Side-chain replacements in a minibinder against a DUF1566 domain-containing protein

The target is a DUF1566 domain-containing protein, or possibly one domain of it: MKITRTMTIETNEIQIGDRIEVGHYTATCQKLVGEGLALFLLDQYLDKAMQMNKKNTNAGGYDASDLRKELNSGKILDEFAPLELVPFKNGDLLRLPFYGELFGHDDWYNSGAVEPDDCEQWPLMKERANRIAERKGESYEWGWIQNIRQGSATYFCIVDSDGNAYYWGASHSFGVRPAFLIKLS

The starting binder has 64 residues: MKKTIILYLIFDPYDDEMLEKVNKILEALKATGFVESLKPTKTREGKIKVTITIDADKLEKALQ

Predicted complex (target, then binder):
Amino acid sequence: MKITRTMTIETNEIQIGDRIEVGHYTATCQKLVGEGLALFLLDQYLDKAMQMNKKNTNAGGYDASDLRKELNSGKILDEFAPLELVPFKNGDLLRLPFYGELFGHDDWYNSGAVEPDDCEQWPLMKERANRIAERKGESYEWGWIQNIRQGSATYFCIVDSDGNAYYWGASHSFGVRPAFLIKLS
Amino acid sequence: MKKTIILYLIFDPYDDEMLEKVNKILEALKATGFVESLKPTKTREGKIKVTITIDADKLEKALQ
Repeated sequence: MKITRTMTIETNEIQIGDRIEVGHYTATCQKLVGEGLALFLLDQYLDKAMQMNKKNTNAGGYDASDLRKELNSGKILDEFAPLELVPFKNGDLLRLPFYGELFGHDDWYNSGAVEPDDCEQWPLMKERANRIAERKGESYEWGWIQNIRQGSATYFCIVDSDGNAYYWGASHSFGVRPAFLIKLS
Repeated sequence: MKKTIILYLIFDPYDDEMLEKVNKILEALKATGFVESLKPTKTREGKIKVTITIDADKLEKALQ
């Protein structure tokens, strides 16, 4: 005999580490943001790997990237229904994580190798295993991060299959783990 | 039955000069149209291995 127990919580009771369903994906709360907002990160990579850019260039950074535009297109956003996503300050509903959110501002970041960000590491990301994700049909895939590799004309940062930082040319396809905001009731 | 060729490029992850050369090689290979897949992984020794799968029939056409 199998026993299944389900718990329902109030939206205003969300804590770091709480998991929600997003279609066939799940997402975990990484941060409680001021003004009643909670920041979630998808637990898996999206089913389709994506190029950062069609062209192998990091010009304009993530802000100008083909990936950013595609993440906020109706096709991908439809997968996040019925969630009521709250826009980030720049108007995006979905974004990639920053290097600092995954790794903190470590020695490699501080050496000048990584495009600066003002982010603090998410508490759960101190554990290496939480930086690792899978894409449907693939194990231990690499994933895109917003930051460019400083001193390069083509590289963006990635998280590798061991949960460590690296970088690769923008025209390659890697996994995508969107972050998004949910309003606490 | 499809015929494939598998190529490996293996290099140290922190050699920026080598990575630039590898990326140029990969872009040139992709432009040929005969590459089916290209996947970077890490070896047990911490090197980067790029596995390149090539369609032998497309390769033959590209060389004509």

The target site centers on the aromatic strand residues Tyr155, Tyr166, Tyr167 and Trp168. Loops add Trp142, His172 and Phe174, while Asn56, Glu138, Arg149, Asp160 and Ser171 offer polar or charged partners. The binder meets this surface with its first helix, three strands and a loop.

All structures and outcomes here are computed rather than measured, with each effect judged by how one predicted interface scores against another. Every design is made from and compared with the reference, the best design so far, which at first is the starting binder.

1. What happens with Pro13Lys in the binder's loop and Leu19Tyr in its first helix? Predicted binding is weaker. Lys13 keeps proline's contact and backbone hydrogen bond with target Tyr166, adding a salt bridge to Asp160 and a hydrogen bond to the Ala165 backbone. Tyr19, like leucine, lies against target Tyr155, Tyr167 and Trp168, and also bonds to the Gly169 backbone. These apparent gains do not explain the result, and neither replacement can be blamed alone.

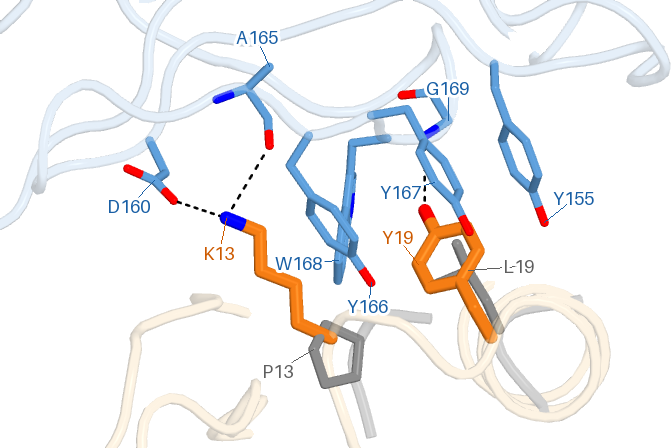
Pro13Lys and Leu19Tyr, with old side chains in gray, new ones in orange, and target residues including Tyr155, Asp160, Tyr166 and Trp168 in blue. Only one of the repeated predictions is pictured each time, with dashes for its possible hydrogen bonds; some don't hold up in repeat predictions, and the text doesn't count them.

2. How does Lys39Tyr, in the binder's second strand, fare? The design is inferior by the score. Lys39 forms a salt bridge with target Glu138, whereas tyrosine finds no lasting partner. Losing that charge pair is the likely cost, even though binder Lys42 gains a salt bridge to target Asp162.

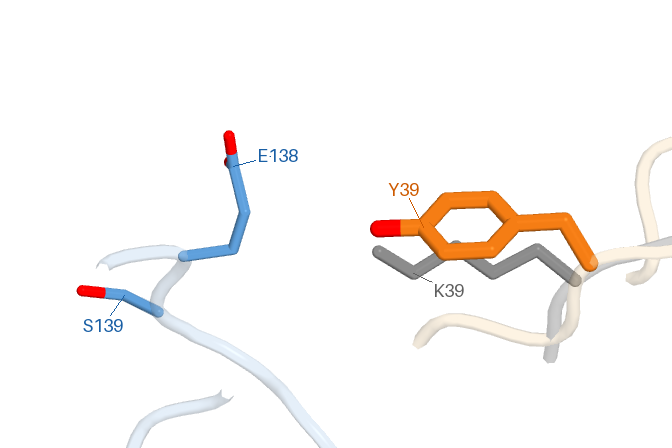
Lys39Tyr beside target Glu138 and Ser139.

3. What does Ile48Lys do in the binder's third strand? The predicted effect is strongly negative. Ile48 nestles among target Trp142, Tyr166 and Trp168, and with lysine there the binder cannot be placed reliably. This aromatic cluster probably offers too little compensation for burying a charged amino group.

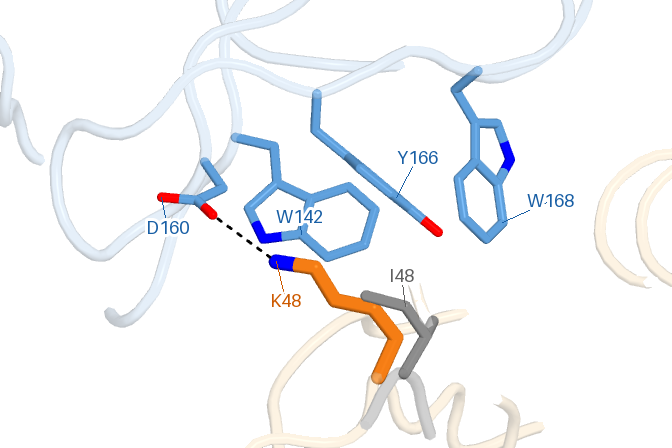
Ile48Lys with target Trp142, Asp160, Tyr166 and Trp168.

4. What if the binder's helix takes Asn23Asp and Glu27Arg together? Predicted binding is weaker than for the reference. Position 23 trades a hydrogen bond to target Tyr155 for one to target Asn56. Arg27 stays against Asn56 but lacks glutamate's hydrogen bond to target Ser171. The disturbed polar contacts may outweigh the new ones binder Asp16 makes with target Tyr155 and Tyr167, though the two replacements cannot be separated.

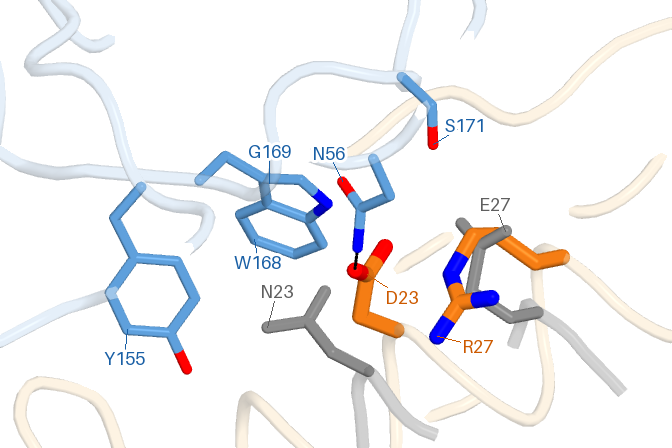
Asn23Asp and Glu27Arg near target Asn56, Tyr155 and Ser171.

5. Does Phe11Leu, in the binder's first strand, make a difference? The score is about the same, and the reference keeps Phe11. Phenylalanine rests against target Trp168, which the smaller leucine only grazes. Binder Leu38 meanwhile gains a backbone hydrogen bond to target His172, which may offset the reduced packing.

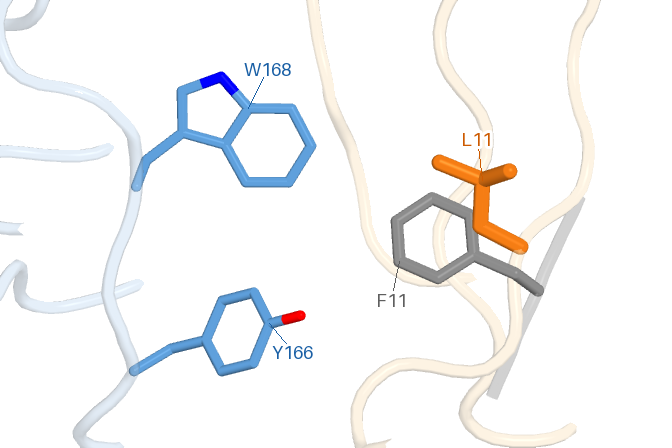
Phe11Leu next to target Tyr166 and Trp168.

6. What comes of Asp16Trp in the binder's helix combined with Ile48Trp in its third strand? This design is far inferior by the score. In the reference, Asp16 makes a salt bridge to target Arg149 and a hydrogen bond to Tyr167, while Ile48 sits among target Trp142, Tyr166 and Trp168. With both tryptophans, no dependable arrangement of the complex emerges. Lost charge pairing, crowding at position 48, or both could be responsible.

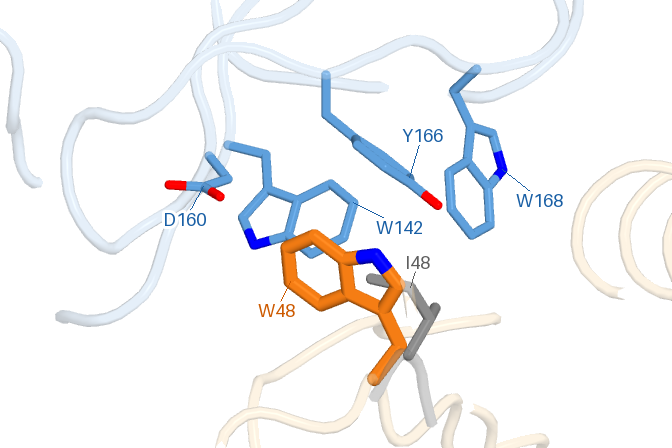
Ile48Trp among target Trp142, Asp160, Tyr166 and Trp168.

7. How do the neighboring helix replacements Leu19Val and Glu20Leu affect the binder? Predicted binding is much weaker. Leu19 reaches target Tyr155, Tyr167 and Trp168, and Glu20 has a backbone hydrogen bond with Tyr155, but after the change the binder's placement is uncertain. Valine is shorter, branches close to the backbone and favors helices less, so it may fit these rings poorly. Removing the charge at position 20 could also contribute.

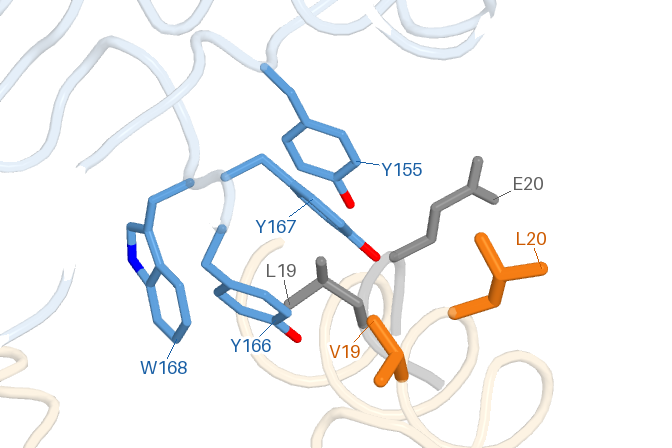
Leu19Val and Glu20Leu with target Tyr155, Tyr166, Tyr167 and Trp168.

8. What is the effect of Val50Leu in the binder's third strand? Predicted binding is essentially unchanged, so Val50 stays. Valine sits against target Trp168, while leucine, despite its extra carbon, hardly reaches it. The position appears to tolerate either aliphatic side chain, with no benefit from added size.

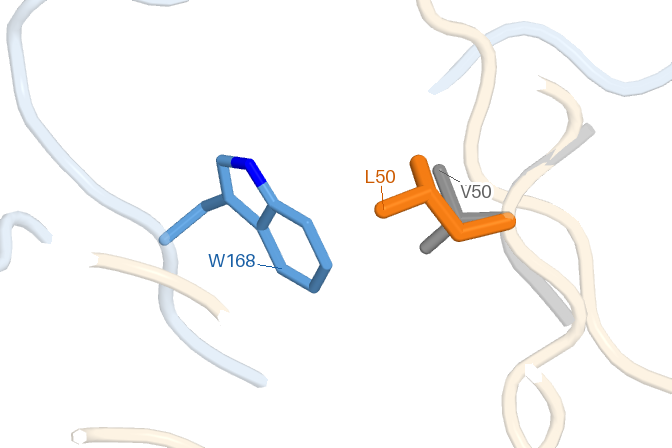
Val50Leu beside target Trp168.

9. How does the binder respond to Phe11Trp in its first strand with Asp16Tyr in its helix? The predicted effect is negative. Trp11 keeps the contact with target Trp168 and adds a hydrogen bond to Tyr166. Tyr16 leans on target Tyr167 but gives up aspartate's hydrogen bond to it and the salt bridge to Arg149. The missing acid is a plausible cause, although the bulkier residue at position 11 may share the blame.

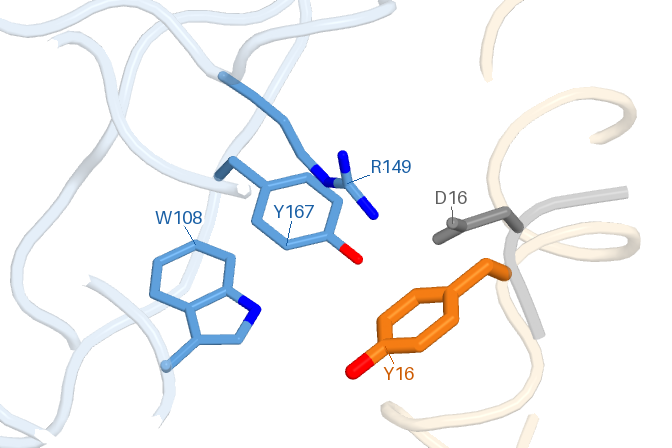
Asp16Tyr with target Trp108, Arg149 and Tyr167.

10. What does Ile48Val bring to the binder's third strand? The design is superior by the score and becomes the reference. Valine touches the same target rings as isoleucine, those of Trp142, Tyr166 and Trp168, and binder Asn23 gains a hydrogen bond to the target's Gly169 backbone. A side chain that is one carbon smaller but still nonpolar may let the binder settle more comfortably on the cluster.

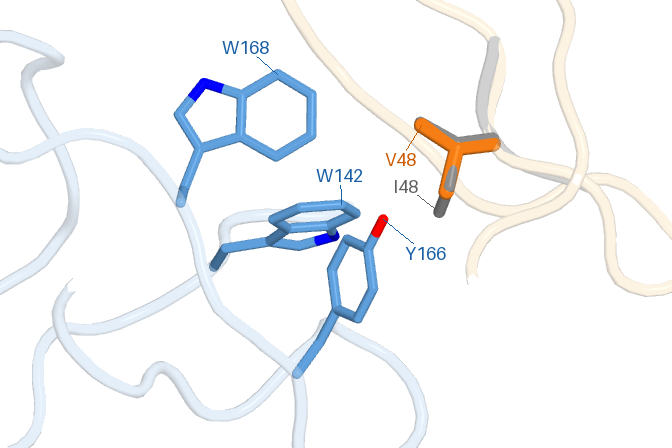
Ile48Val among target Trp142, Tyr166 and Trp168.

11. What follows from Leu19His in the binder's helix? Predicted binding is stronger, and His19 joins Val48 in the reference. Histidine retains leucine's contacts with target Tyr155, Tyr167 and Trp168, and also touches and hydrogen bonds to Tyr166. Nearby, binder Glu20 gains a hydrogen bond to target Tyr155, and binder Asn23 exchanges its bond to target Gly169 for bonds to target Asn56 and Thr154. A compact ring with polar nitrogens seems well matched to a surface that is both aromatic and able to hydrogen bond.

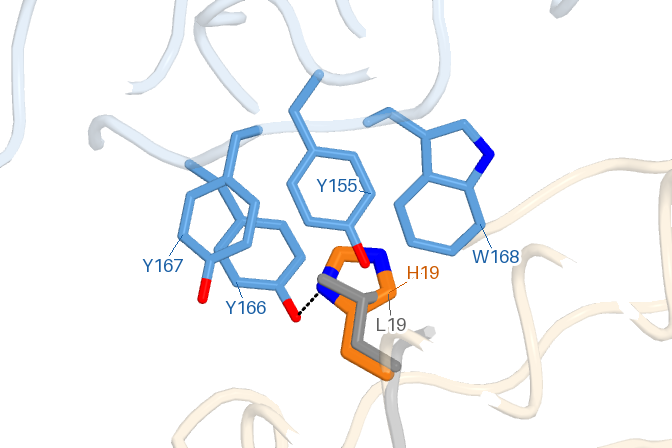
Leu19His facing target Tyr155, Tyr166, Tyr167 and Trp168.

12. How do Lys30Met in the binder's helix and Lys42Arg in its second strand work out? Together their predicted effect is negative. Lys30 hydrogen bonds to both the backbone and side chain of target Ser171, whereas methionine makes no persistent contact, and binder Glu27 loses its own bond to that serine. Arg42 preserves the salt bridge to target Asp160. The contacts point toward position 30 as the cause, but it is not tested alone.

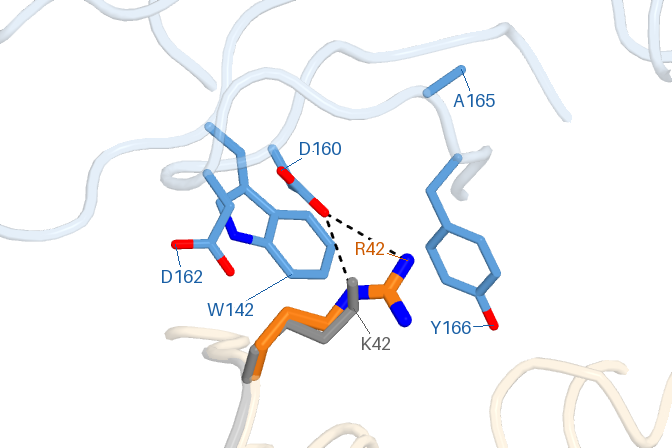
Lys42Arg near target Trp142, Asp160, Asp162 and Tyr166.

13. What about Asp16Glu in the binder's helix along with Leu38Ile in its second strand? The predicted effect is positive, and both are carried into the reference. Glu16 keeps the salt bridge to target Arg149 but drops the hydrogen bond to Tyr167. Ile38 lies against target His172, where leucine makes a backbone hydrogen bond. The longer acid may reach the arginine more easily, or isoleucine may fit the histidine better, and the credit cannot be divided.

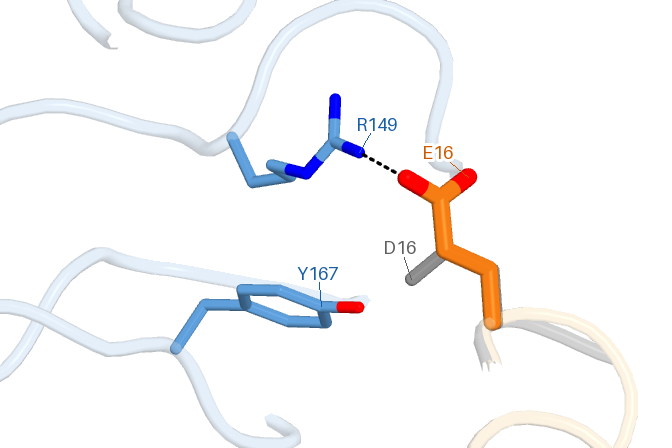
Asp16Glu beside target Arg149 and Tyr167.

14. What does Asn23His do in the binder's helix? It makes predicted binding much weaker. Asn23 hydrogen bonds to target Asn56 and Thr154 while touching Tyr155. Histidine keeps the Tyr155 contact but swaps those bonds for contact with target Trp168 and a bond to the Gly169 backbone. Farther along, binder Leu26 leaves Trp168, and binder Glu27 and Lys30 lose bonds to target Ser171, although Glu27 gains a bond to Asn56. The larger ring probably shifts this stretch of helix.

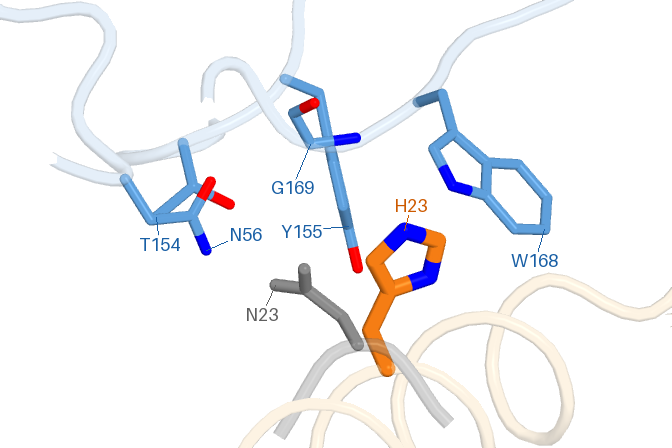
Asn23His with target Asn56, Thr154, Tyr155, Trp168 and Gly169.

15. How does Phe11Leu fare in the first strand of the present reference? Here it is inferior by the score. Phenylalanine's contact with target Trp168 disappears, and leucine only brushes target Tyr166. The same replacement is neutral in design 5, so its cost seems to depend on the rest of the binder. Perhaps the ring matters more once position 48, which also meets Trp168, is smaller.

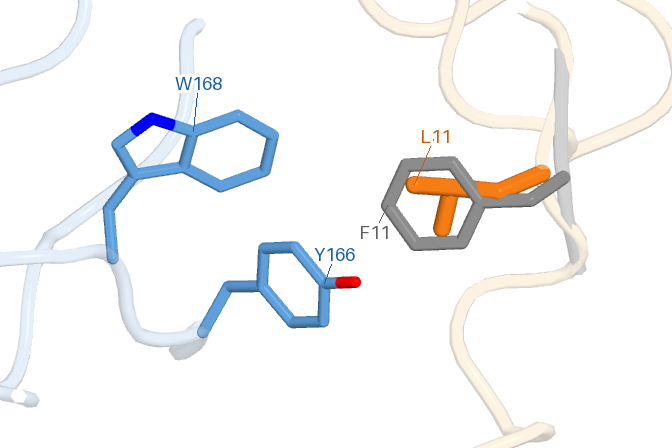
Phe11Leu alongside target Tyr166 and Trp168.

16. What happens when His19Leu restores the binder's original helix residue? Predicted binding becomes weaker. Leucine still meets target Tyr155, Tyr167 and Trp168, but neither touches nor bonds to Tyr166. Hydrogen bonds from binder Glu20 to target Tyr155 and from binder Asn23 to target Asn56 and Thr154 also go, and new ones to target Tyr167 and Gly169 apparently do not compensate. This mirrors design 11 and suggests that histidine helps position its neighbors.

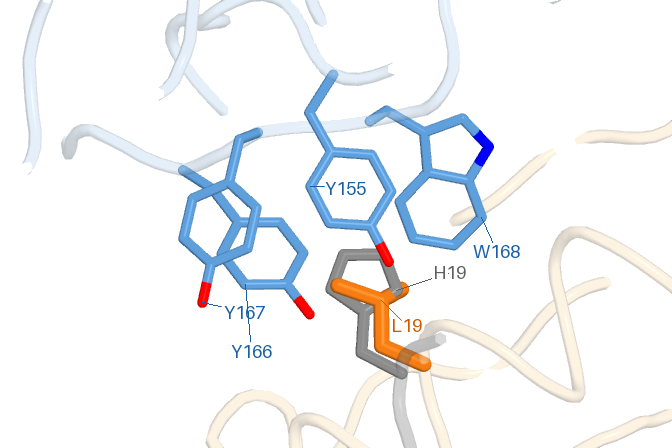
His19Leu with target Tyr155, Tyr166, Tyr167 and Trp168.

17. How does His19Ile, at the same helix position, compare with the reference? It is far inferior by the score. Isoleucine reaches target Tyr167 and Trp168 but loses histidine's contacts with Tyr155 and Tyr166, and binder Asn23 no longer bonds to target Thr154. Branching next to the backbone may keep it from spanning the patch, which would also fit the valine in design 7.

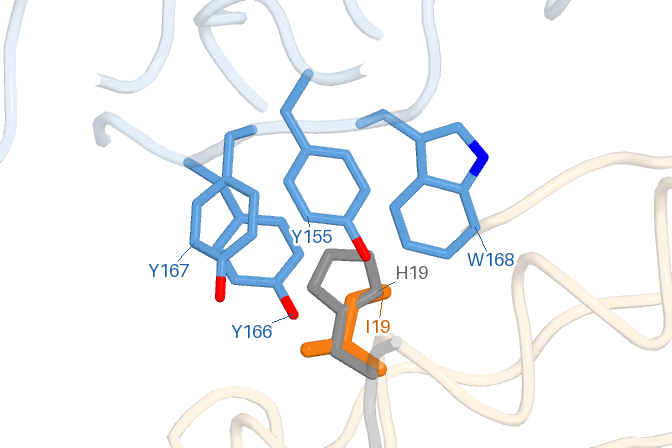
His19Ile opposite target Tyr155, Tyr166, Tyr167 and Trp168.

18. What does His19Tyr do in the binder's helix? The predicted effect is strongly negative. Tyrosine lies against target Tyr155, Tyr167 and Trp168, but bonds to the Gly169 backbone and leaves Tyr166. Binder Asn23 loses its hold on target Thr154 and Tyr155, while binder Glu20 comes to rest against Tyr155. A polar ring alone seems insufficient, and the longer tyrosine probably puts its hydrogen-bonding group in a less useful place.

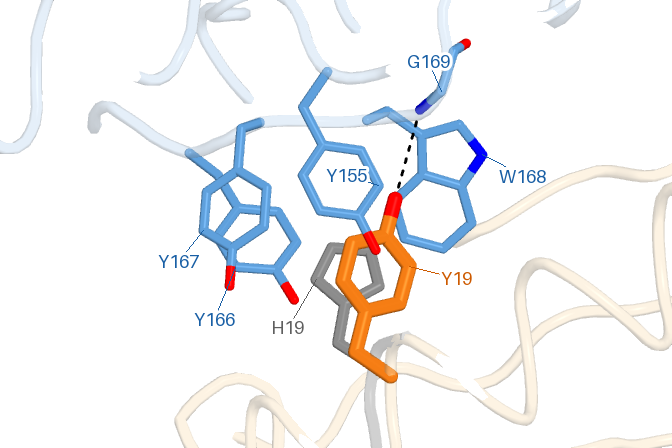
His19Tyr with target Tyr155, Tyr166, Tyr167, Trp168 and Gly169.

The best overall is design 13, which carries Asp16Glu, Leu19His, Leu38Ile and Ile48Val. It is far superior to the starting binder by the score, and its interface is predicted with confidence.

Its sequence is: MKKTIILYLIFDPYDEEMHEKVNKILEALKATGFVESIKPTKTREGKVKVTITIDADKLEKALQ

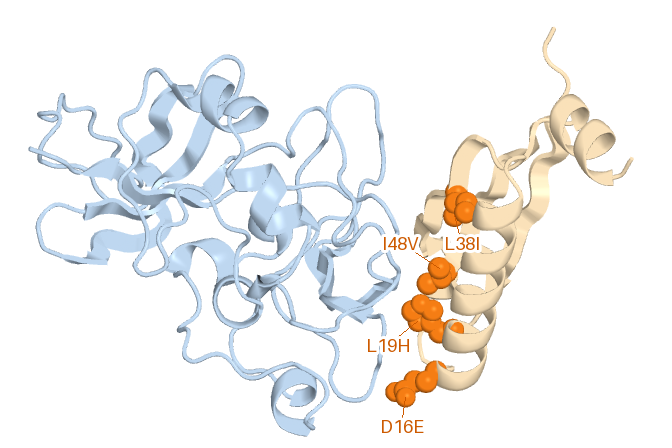
The whole final complex, with the target in pale blue, the binder in pale orange and the side chains that differ from the start as orange spheres.

What, then, does this target want from a binder? The predictions favor closely fitted side chains over the target's aromatic center. At binder position 19, histidine spans target Tyr155, Tyr166, Tyr167 and Trp168 and does better than leucine, and much better than isoleucine or tyrosine. At position 48, small, nonpolar valine is preferred against target Trp142, Tyr166 and Trp168. Phenylalanine is the safer choice at 11, and position 50 accepts valine or leucine. Binder Pro13, Leu26, Ile38 and Pro40 complete the packing, though their individual contributions are untested.

Around that center, the predictions favor matched polar partners: binder Asn23 for target Asn56 and Thr154, and binder Lys39 for target Glu138. Paired replacements suggest, less firmly, an acid at 16 for target Arg149 and binder Glu27 and Lys30 for target Ser171, while either lysine or arginine at 42 reaches target Asp160. The predictions argue against burying a charge at 48, enlarging 23 to histidine, and trading salt bridges for aromatic bulk. A new contact is no guarantee of stronger predicted binding, especially when neighboring residues lose theirs.